# Fitting an antibody to the strands and loops of ApaG

This site on ApaG, a protein from Gammaproteobacteria, poses a mixed chemical problem. Nonpolar side chains lie beside charged ones and exposed backbone, so an antibody must cover greasy surface while finding partners for the polar groups it takes out of water. All structures and binding outcomes here are computed by a model, not measured.

Target: MSSGDIRITTVPHYLAEHSTPDEQNYVFAYTITIQNHGSASVQLLSRRWLITDANGKVLEVEGEGVVGEQPNIAPGAVFTYTSGVNLATPLGVMEGSYRLVKQDGSEFDTPIAPFRLSLPNLIN

Starting antibody variable domains: VH: QITLKESGPTLVKPTQTLTLTCTFSGFDSDDLFVMVSWIRQPPGKALEWLASIMGKDFKFYNPSLKSRLTVTKDTSKNQVVLTMTNMDPVDTATYYCARSDDGYPDYWGQGTLVTVSS VL: DIQMTQSPSSLSTSVGDRVTITCRASQDISEYLAWYQQKPGKAPKLLIYDASNLASGVASRFSGSGSGTDFTFTISSLQPEDVATYFCQQDLMVPGTFGQGTKLEIK

Predicted starting complex, target first:
Amino acid sequence: MSSGDIRITTVPHYLAEHSTPDEQNYVFAYTITIQNHGSASVQLLSRRWLITDANGKVLEVEGEGVVGEQPNIAPGAVFTYTSGVNLATPLGVMEGSYRLVKQDGSEFDTPIAPFRLSLPNLIN
Amino acid sequence: QITLKESGPTLVKPTQTLTLTCTFSGFDSDDLFVMVSWIRQPPGKALEWLASIMGKDFKFYNPSLKSRLTVTKDTSKNQVVLTMTNMDPVDTATYYCARSDDGYPDYWGQGTLVTVSS
Amino acid sequence: DIQMTQSPSSLSTSVGDRVTITCRASQDISEYLAWYQQKPGKAPKLLIYDASNLASGVASRFSGSGSGTDFTFTISSLQPEDVATYFCQQDLMVPGTFGQGTKLEIK
Repeated sequence: MSSGDIRITTVPHYLAEHSTPDEQNYVFAYTITIQNHGSASVQLLSRRWLITDANGKVLEVEGEGVVGEQPNIAPGAVFTYTSGVNLATPLGVMEGSYRLVKQDGSEFDTPIAPFRLSLPNLIN
Repeated sequence: QITLKESGPTLVKPTQTLTLTCTFSGFDSDDLFVMVSWIRQPPGKALEWLASIMGKDFKFYNPSLKSRLTVTKDTSKNQVVLTMTNMDPVDTATYYCARSDDGYPDYWGQGTLVTVSS
Repeated sequence: DIQMTQSPSSLSTSVGDRVTITCRASQDISEYLAWYQQKPGKAPKLLIYDASNLASGVASRFSGSGSGTDFTFTISSLQPEDVATYFCQQDLMVPGTFGQGTKLEIK
């Protein structure tokens, strides 16, 4: 069961300097960490995102790789990347999946649990 | 210190419009991720979110009630106003206003019971 | 809408006992769940945010755990002042929906 051996961590961050609230443009960065806890190497082939803003508008994004790469992630290795998203609202949700392939050529999807796009989680 | 207080009528007749005012202090309601929300609780029932206003003027409404709700803010008076049209006896509830700062409502008013009687 | 289902609806137990309340979401909400305490005639008070984080000024006997759809709230040793109704709330999507509550009493 390869999906359970892939650990995905998401850390969103609001980019105030790139946002224009008066123009309903709210920019976020999100850092994804993909860790292979399995015994075989995997290659990230593609991603699928579902992006929902606070008005309920949904955008679906699919594409090959991430940030221009289809990384191979060896057992125990970690791949980290950061990307951006624009919303018309100051809150939103992202969720999705990666399609991965094992050394034996078998493919599987690993889900990306929903995460909220908001200010950093600094509940003090 | 952060405080919020609800004010308005306690008795409303069916079909009338309810107007409630939340008067608050101790925070800047125009901060981008600061939100003031209206939440109601019918006697003995669950809390139900109604509407919120975030930052200067970003408004959110419960979709099932959206046609009946309007929320506005007057920052100079530290007030958020909820208007709910076409009141019905099923709308009898305690109405709360609450503040959140990027997350969950952490400061609540004491609530005001609004009774809608036929 | 994301629906939140709590169990049990009521609970009666003794001072010093461990109390456990569960909340189930109708869909995956990651860890975006809060727990509130509401005493009679009072507004709710936030106890736990993001499933497991203790809110400021809240006693350490309160805790939360879980992710995805299944969440647990625990009072490690019940105190007399903990008599209240307890609610969960999802904080992933608007509208932030609440569970129906669990009324906690002392025998």

Numbering is sequential along each chain. Each mutant is compared with the parent sequence, the best design up to that point.

## The target strand around R116 and the rim at Y14

The first mutant combines light-chain S to T at position 30 with L to Y at position 92. The serine hydrogen-bonds to the backbone of target P114, and the leucine rests against target V93 and P114. By the model, the mutant is far less likely to bind. It has no reliable placement on the target; added bulk may be responsible, but neither replacement can be singled out.

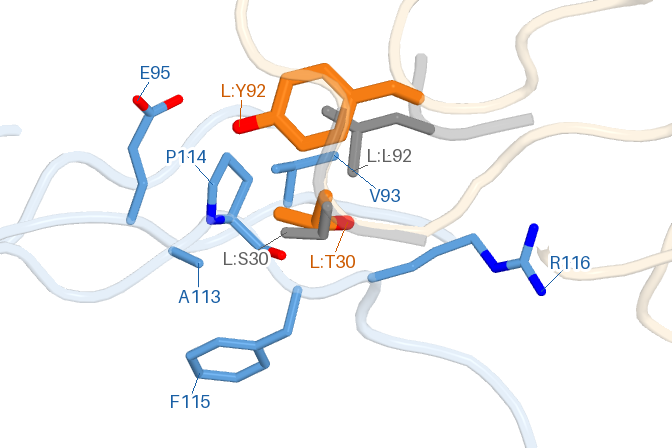
Light-chain S to T at position 30 and L to Y at position 92, overlaid on the parent's pose near target V93 and P114, with old side chains gray, new ones orange and target residues blue. In every panel, a dashed line is a polar contact in that particular model; the text goes by what most predictions agree on, which may be fewer bonds.

Heavy-chain L to D at position 32 replaces a leucine touching target Y14, Y26 and P90. Predicted binding is about unchanged, and the parent sequence stays. The aspartate only grazes Y14, suggesting that those nonpolar contacts contribute little.

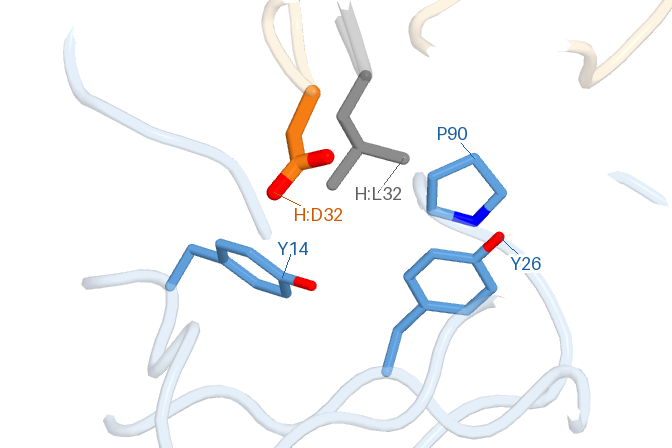
Heavy-chain L to D at position 32, beside target Y14, Y26 and P90.

Next comes light-chain Y to V at position 32. The tyrosine lies against target F115 and R116 and hydrogen-bonds to the R116 backbone. The model finds binding far less likely and settles on no dependable pose. Valine lacks both the ring and the hydroxyl, and either loss could matter.

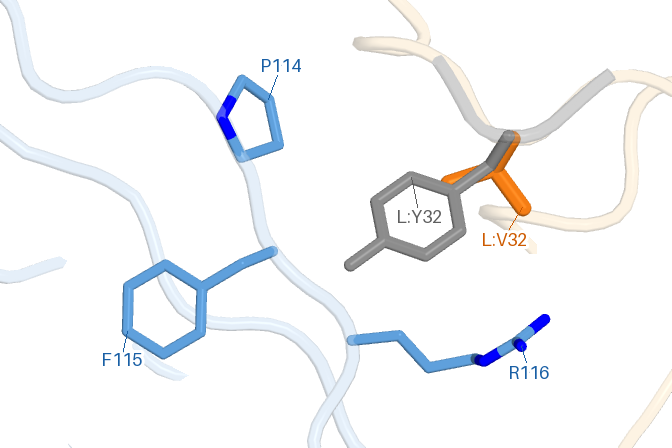
Light-chain Y to V at position 32, overlaid on the parent's pose near target P114, F115 and R116.

Light-chain L to M at position 92 changes only the leucine covering target V93 and P114. This mutant is also far less likely to bind, by the model, and its contacts cannot be trusted. Methionine is nonpolar too, so leucine's branched shape may be what fits.

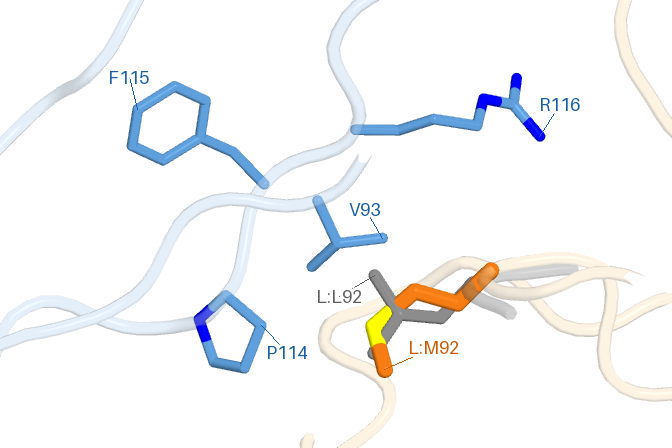
Light-chain L to M at position 92, near target V93 and P114.

Two light-chain replacements follow: D to N at position 28, which touches target P114, and Y to F at position 32, against target F115 and R116. Binding becomes far less likely in the model, with no convincing pose. Losing the tyrosine's hydrogen bond would fit both this result and the valine one, but the charge removed at position 28 could also contribute.

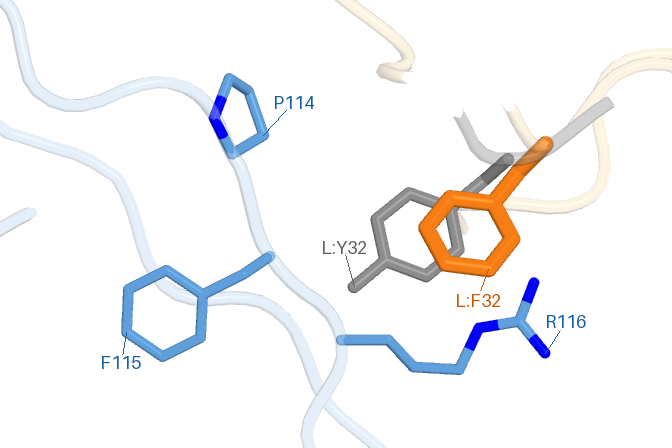
Light-chain Y to F at position 32, near target P114, F115 and R116.

## From R116 into the target's tail

The next mutant pairs heavy-chain F to G at position 33 with D to V at position 101. The phenylalanine contacts target Y14, L91, S118 and L119, while the aspartate just reaches target I123. The model rates this mutant more likely to bind, and it becomes the parent sequence.

Glycine sits lightly against target L119, P120 and N121, and valine meets N121 and I123. Heavy-chain D102 gains a backbone hydrogen bond to target R116 but leaves L119, and heavy-chain L32 leaves target Y14 and Y26. Extra room for the tail and a nonpolar neighbor for I123 are both plausible benefits, which this mutant cannot separate.

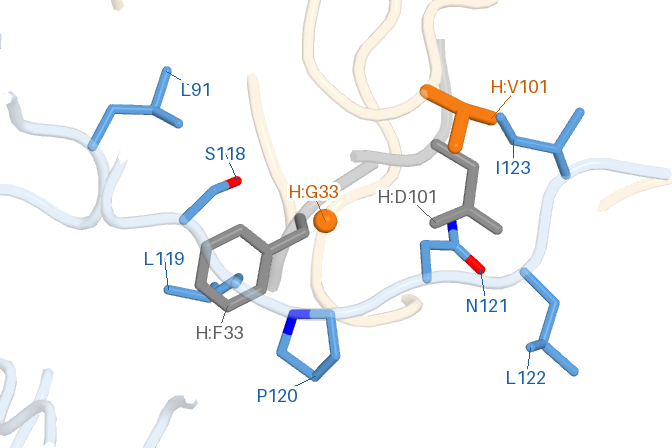
Heavy-chain F to G at position 33 and D to V at position 101, with target L91 and S118 through I123.

Light-chain D to G at position 91 alters a residue that holds target R116 through a salt bridge and a backbone hydrogen bond. The mutant is about as likely to bind, by the model, and is not kept. The backbone bond survives, and heavy-chain F58 gains contact with target A54. The salt bridge appears dispensable, perhaps because pairing the charges barely repays stripping their water.

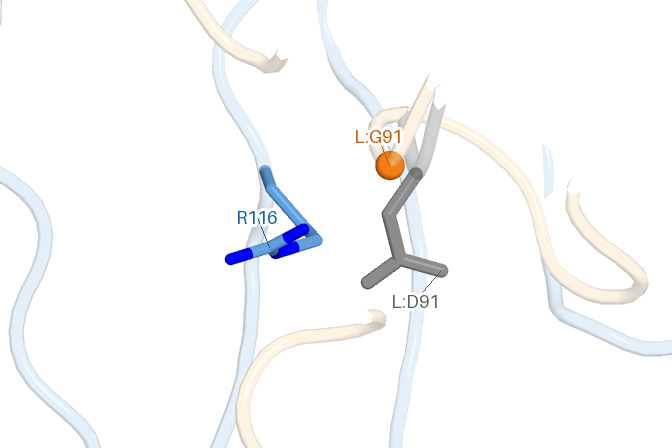
Light-chain D to G at position 91, beside target R116.

Heavy-chain G to Q at position 33 adds a side chain where glycine skims target L119 through N121. The model judges binding less likely. Glutamine contacts target L119 and L122, and other contacts appear, including a salt bridge from heavy-chain D102 to target R116. These gains do not explain the decline; the tail may simply sit better beside glycine.

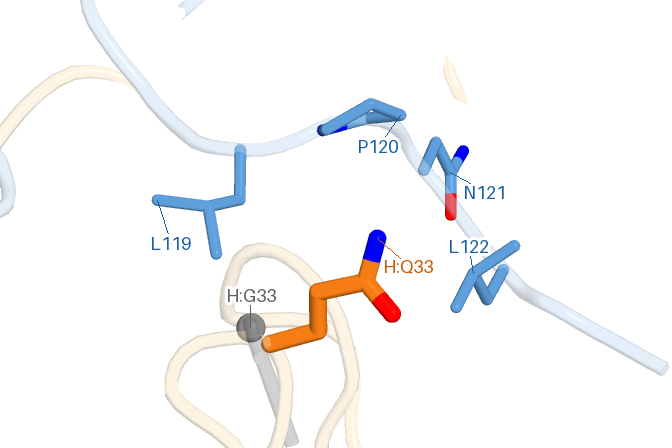
Heavy-chain G to Q at position 33, along target L119 through L122.

## The surfaces around target P90 and V93

Heavy-chain F to V at position 58 replaces a ring lying on target T89 and P90. This mutant is less likely to bind in the model. Valine retains only P90, probably because it is too short to span both.

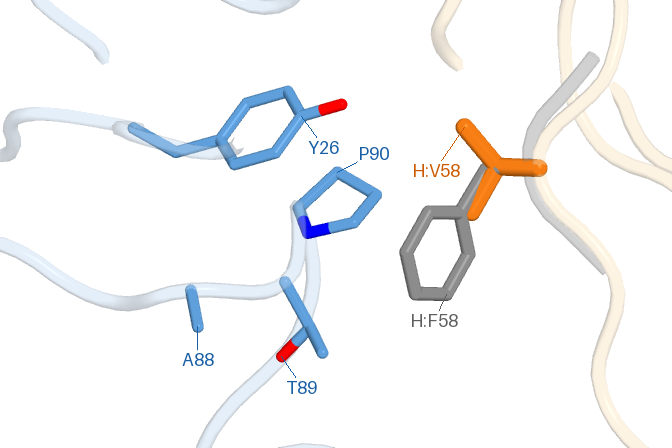
Heavy-chain F to V at position 58, near target T89 and P90.

Heavy-chain L to Y at position 32 comes together with F to M at position 58. In this parent, the leucine touches target L119 and makes a backbone hydrogen bond to N121, while the phenylalanine covers target T89 and P90. By the model, binding is far less likely. Tyrosine touches target P21 and L119 without the N121 bond, and methionine keeps both of the ring's partners. The missing bond or the loss of a flat ring at position 58 could be responsible.

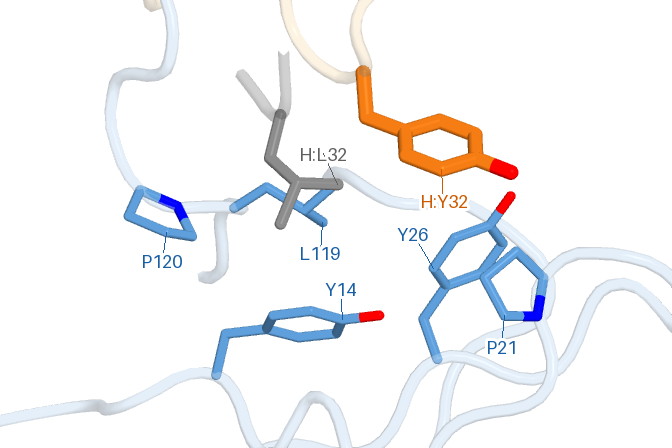
Heavy-chain L to Y at position 32, near target Y14, P21 and L119.

Another mutant joins light-chain Y to L at position 49, a framework residue against target I123, with V to Y at position 94, which brushes target A54. It comes out far less likely to bind in the model, and the antibody sits differently. Leucine still meets I123, while tyrosine contacts target V93 and P114 and pairs its backbone with that of P114. The larger residue may disturb the original fit, although neither replacement is tested alone.

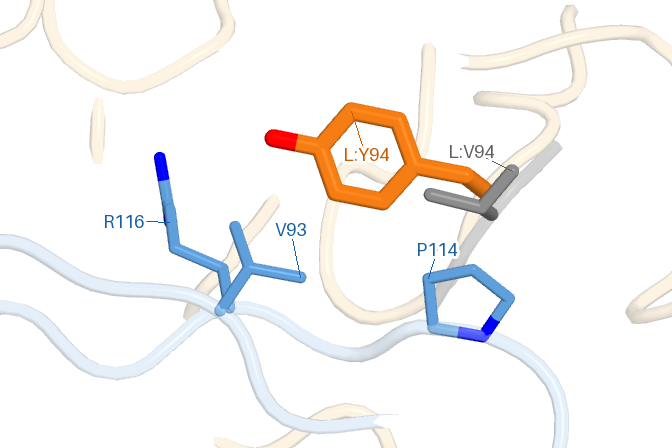
Light-chain V to Y at position 94, with the parent overlaid on the new pose near target V93, P114 and R116.

Light-chain M to R at position 93 exchanges a methionine touching target T52 and V93. The model makes this mutant more likely to bind, so the arginine is carried forward. It forms a salt bridge with target E95. Light-chain L92 also gains target R116, and contact with target A54 passes from heavy-chain F60 to F58. A long, positive side chain probably suits the nearby acid better than a neutral one.

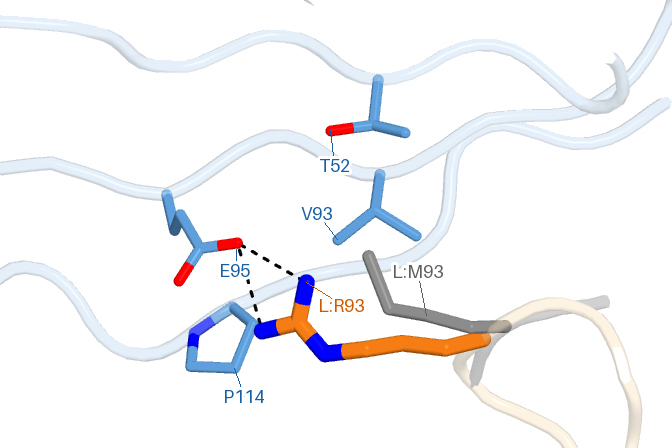
Light-chain M to R at position 93, near target T52, V93 and E95.

## The heavy-chain side of the interface

Heavy-chain G to F at position 33 restores the starting residue where glycine lightly meets target L119 through N121. Binding is less likely, according to the model. The ring contacts target L119 and L122, and heavy-chain D102 hydrogen-bonds to target S118, but heavy-chain V101 loses target N121. Together with the glutamine result, this suggests that glycine itself helps, perhaps by leaving space or letting the loop bend.

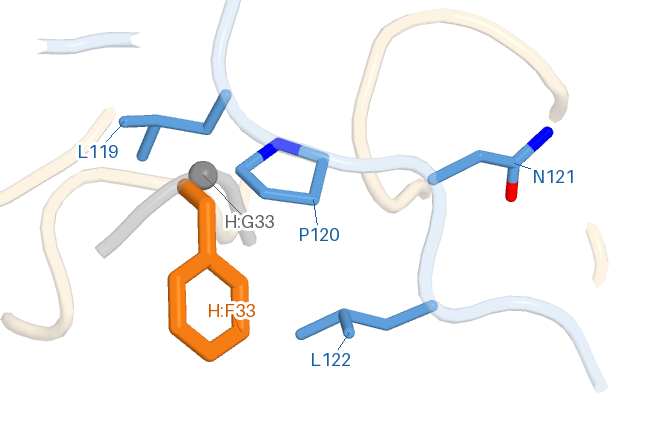
Heavy-chain G to F at position 33, along target L119 through L122.

Heavy-chain V to Q at position 101 changes the residue against target N121 and I123. The model sees little difference, and valine stays. Glutamine keeps both contacts and hydrogen-bonds to the backbone of target L122, while light-chain D91 loses its salt bridge to target R116. Position 101 apparently need not be strictly nonpolar.

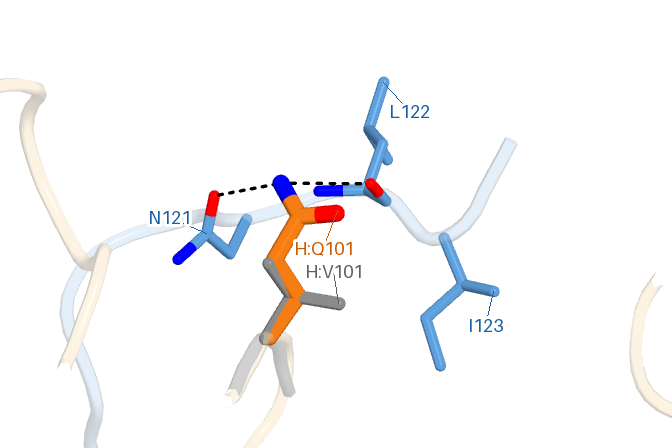
Heavy-chain V to Q at position 101, beside target N121, L122 and I123.

Heavy-chain F to D at position 58 replaces the ring now spanning target A54, T89 and P90. The result is less likely to bind, by the model. Aspartate keeps P90 and hydrogen-bonds to target Y26, while heavy-chain F60 picks up A54 and P90. As with valine, reduced coverage of this patch is the likely cost.

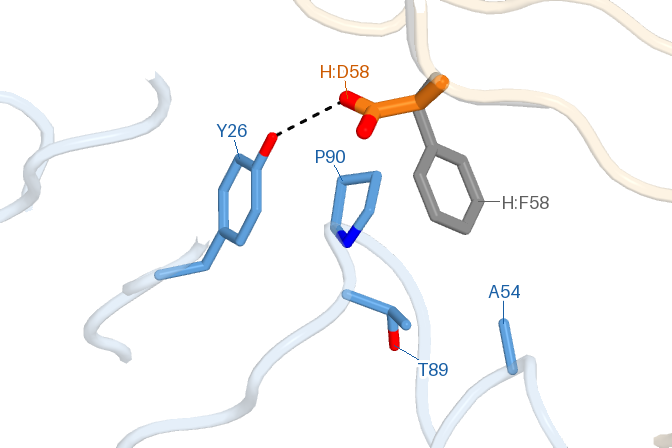
Heavy-chain F to D at position 58, near target Y26, A54, T89 and P90.

## The whole interface

The best design carries heavy-chain F to G at position 33, heavy-chain D to V at position 101 and light-chain M to R at position 93. The model is confident of its interface and finds it far more likely to bind than the starting antibody.

Final sequence: VH: QITLKESGPTLVKPTQTLTLTCTFSGFDSDDLGVMVSWIRQPPGKALEWLASIMGKDFKFYNPSLKSRLTVTKDTSKNQVVLTMTNMDPVDTATYYCARSVDGYPDYWGQGTLVTVSS VL: DIQMTQSPSSLSTSVGDRVTITCRASQDISEYLAWYQQKPGKAPKLLIYDASNLASGVASRFSGSGSGTDFTFTISSLQPEDVATYFCQQDLRVPGTFGQGTKLEIK

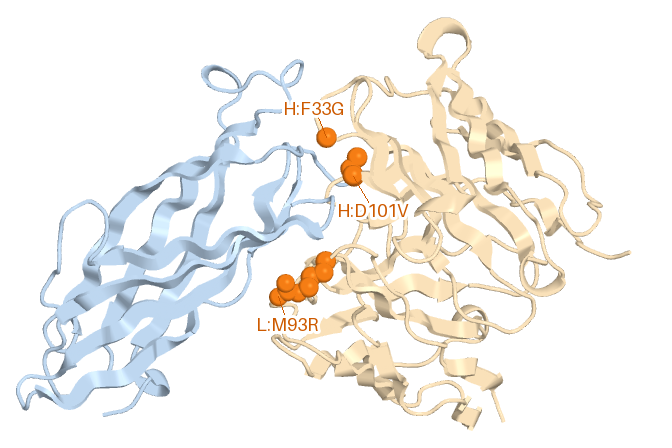
The final complex, with ApaG pale blue, the antibody pale orange and side chains that differ from the start as orange spheres.

Along target P114 through R116, the predictions favor keeping light-chain Y32, with its ring and hydrogen bond, and branched, nonpolar light-chain L92. Light-chain D28 and S30 also contact this stretch, though their separate importance is untested. A positive side chain at light-chain position 93 is favored opposite target E95, whereas the charge at light-chain position 91 seems optional.

On the heavy chain, the predictions favor a broad aromatic ring at position 58 over target T89 and P90, glycine at position 33 beside the tail, and either valine or glutamine at position 101. They argue against bulk at heavy-chain position 33, small or acidic residues at heavy-chain position 58, and even a seemingly mild change of shape at light-chain position 92.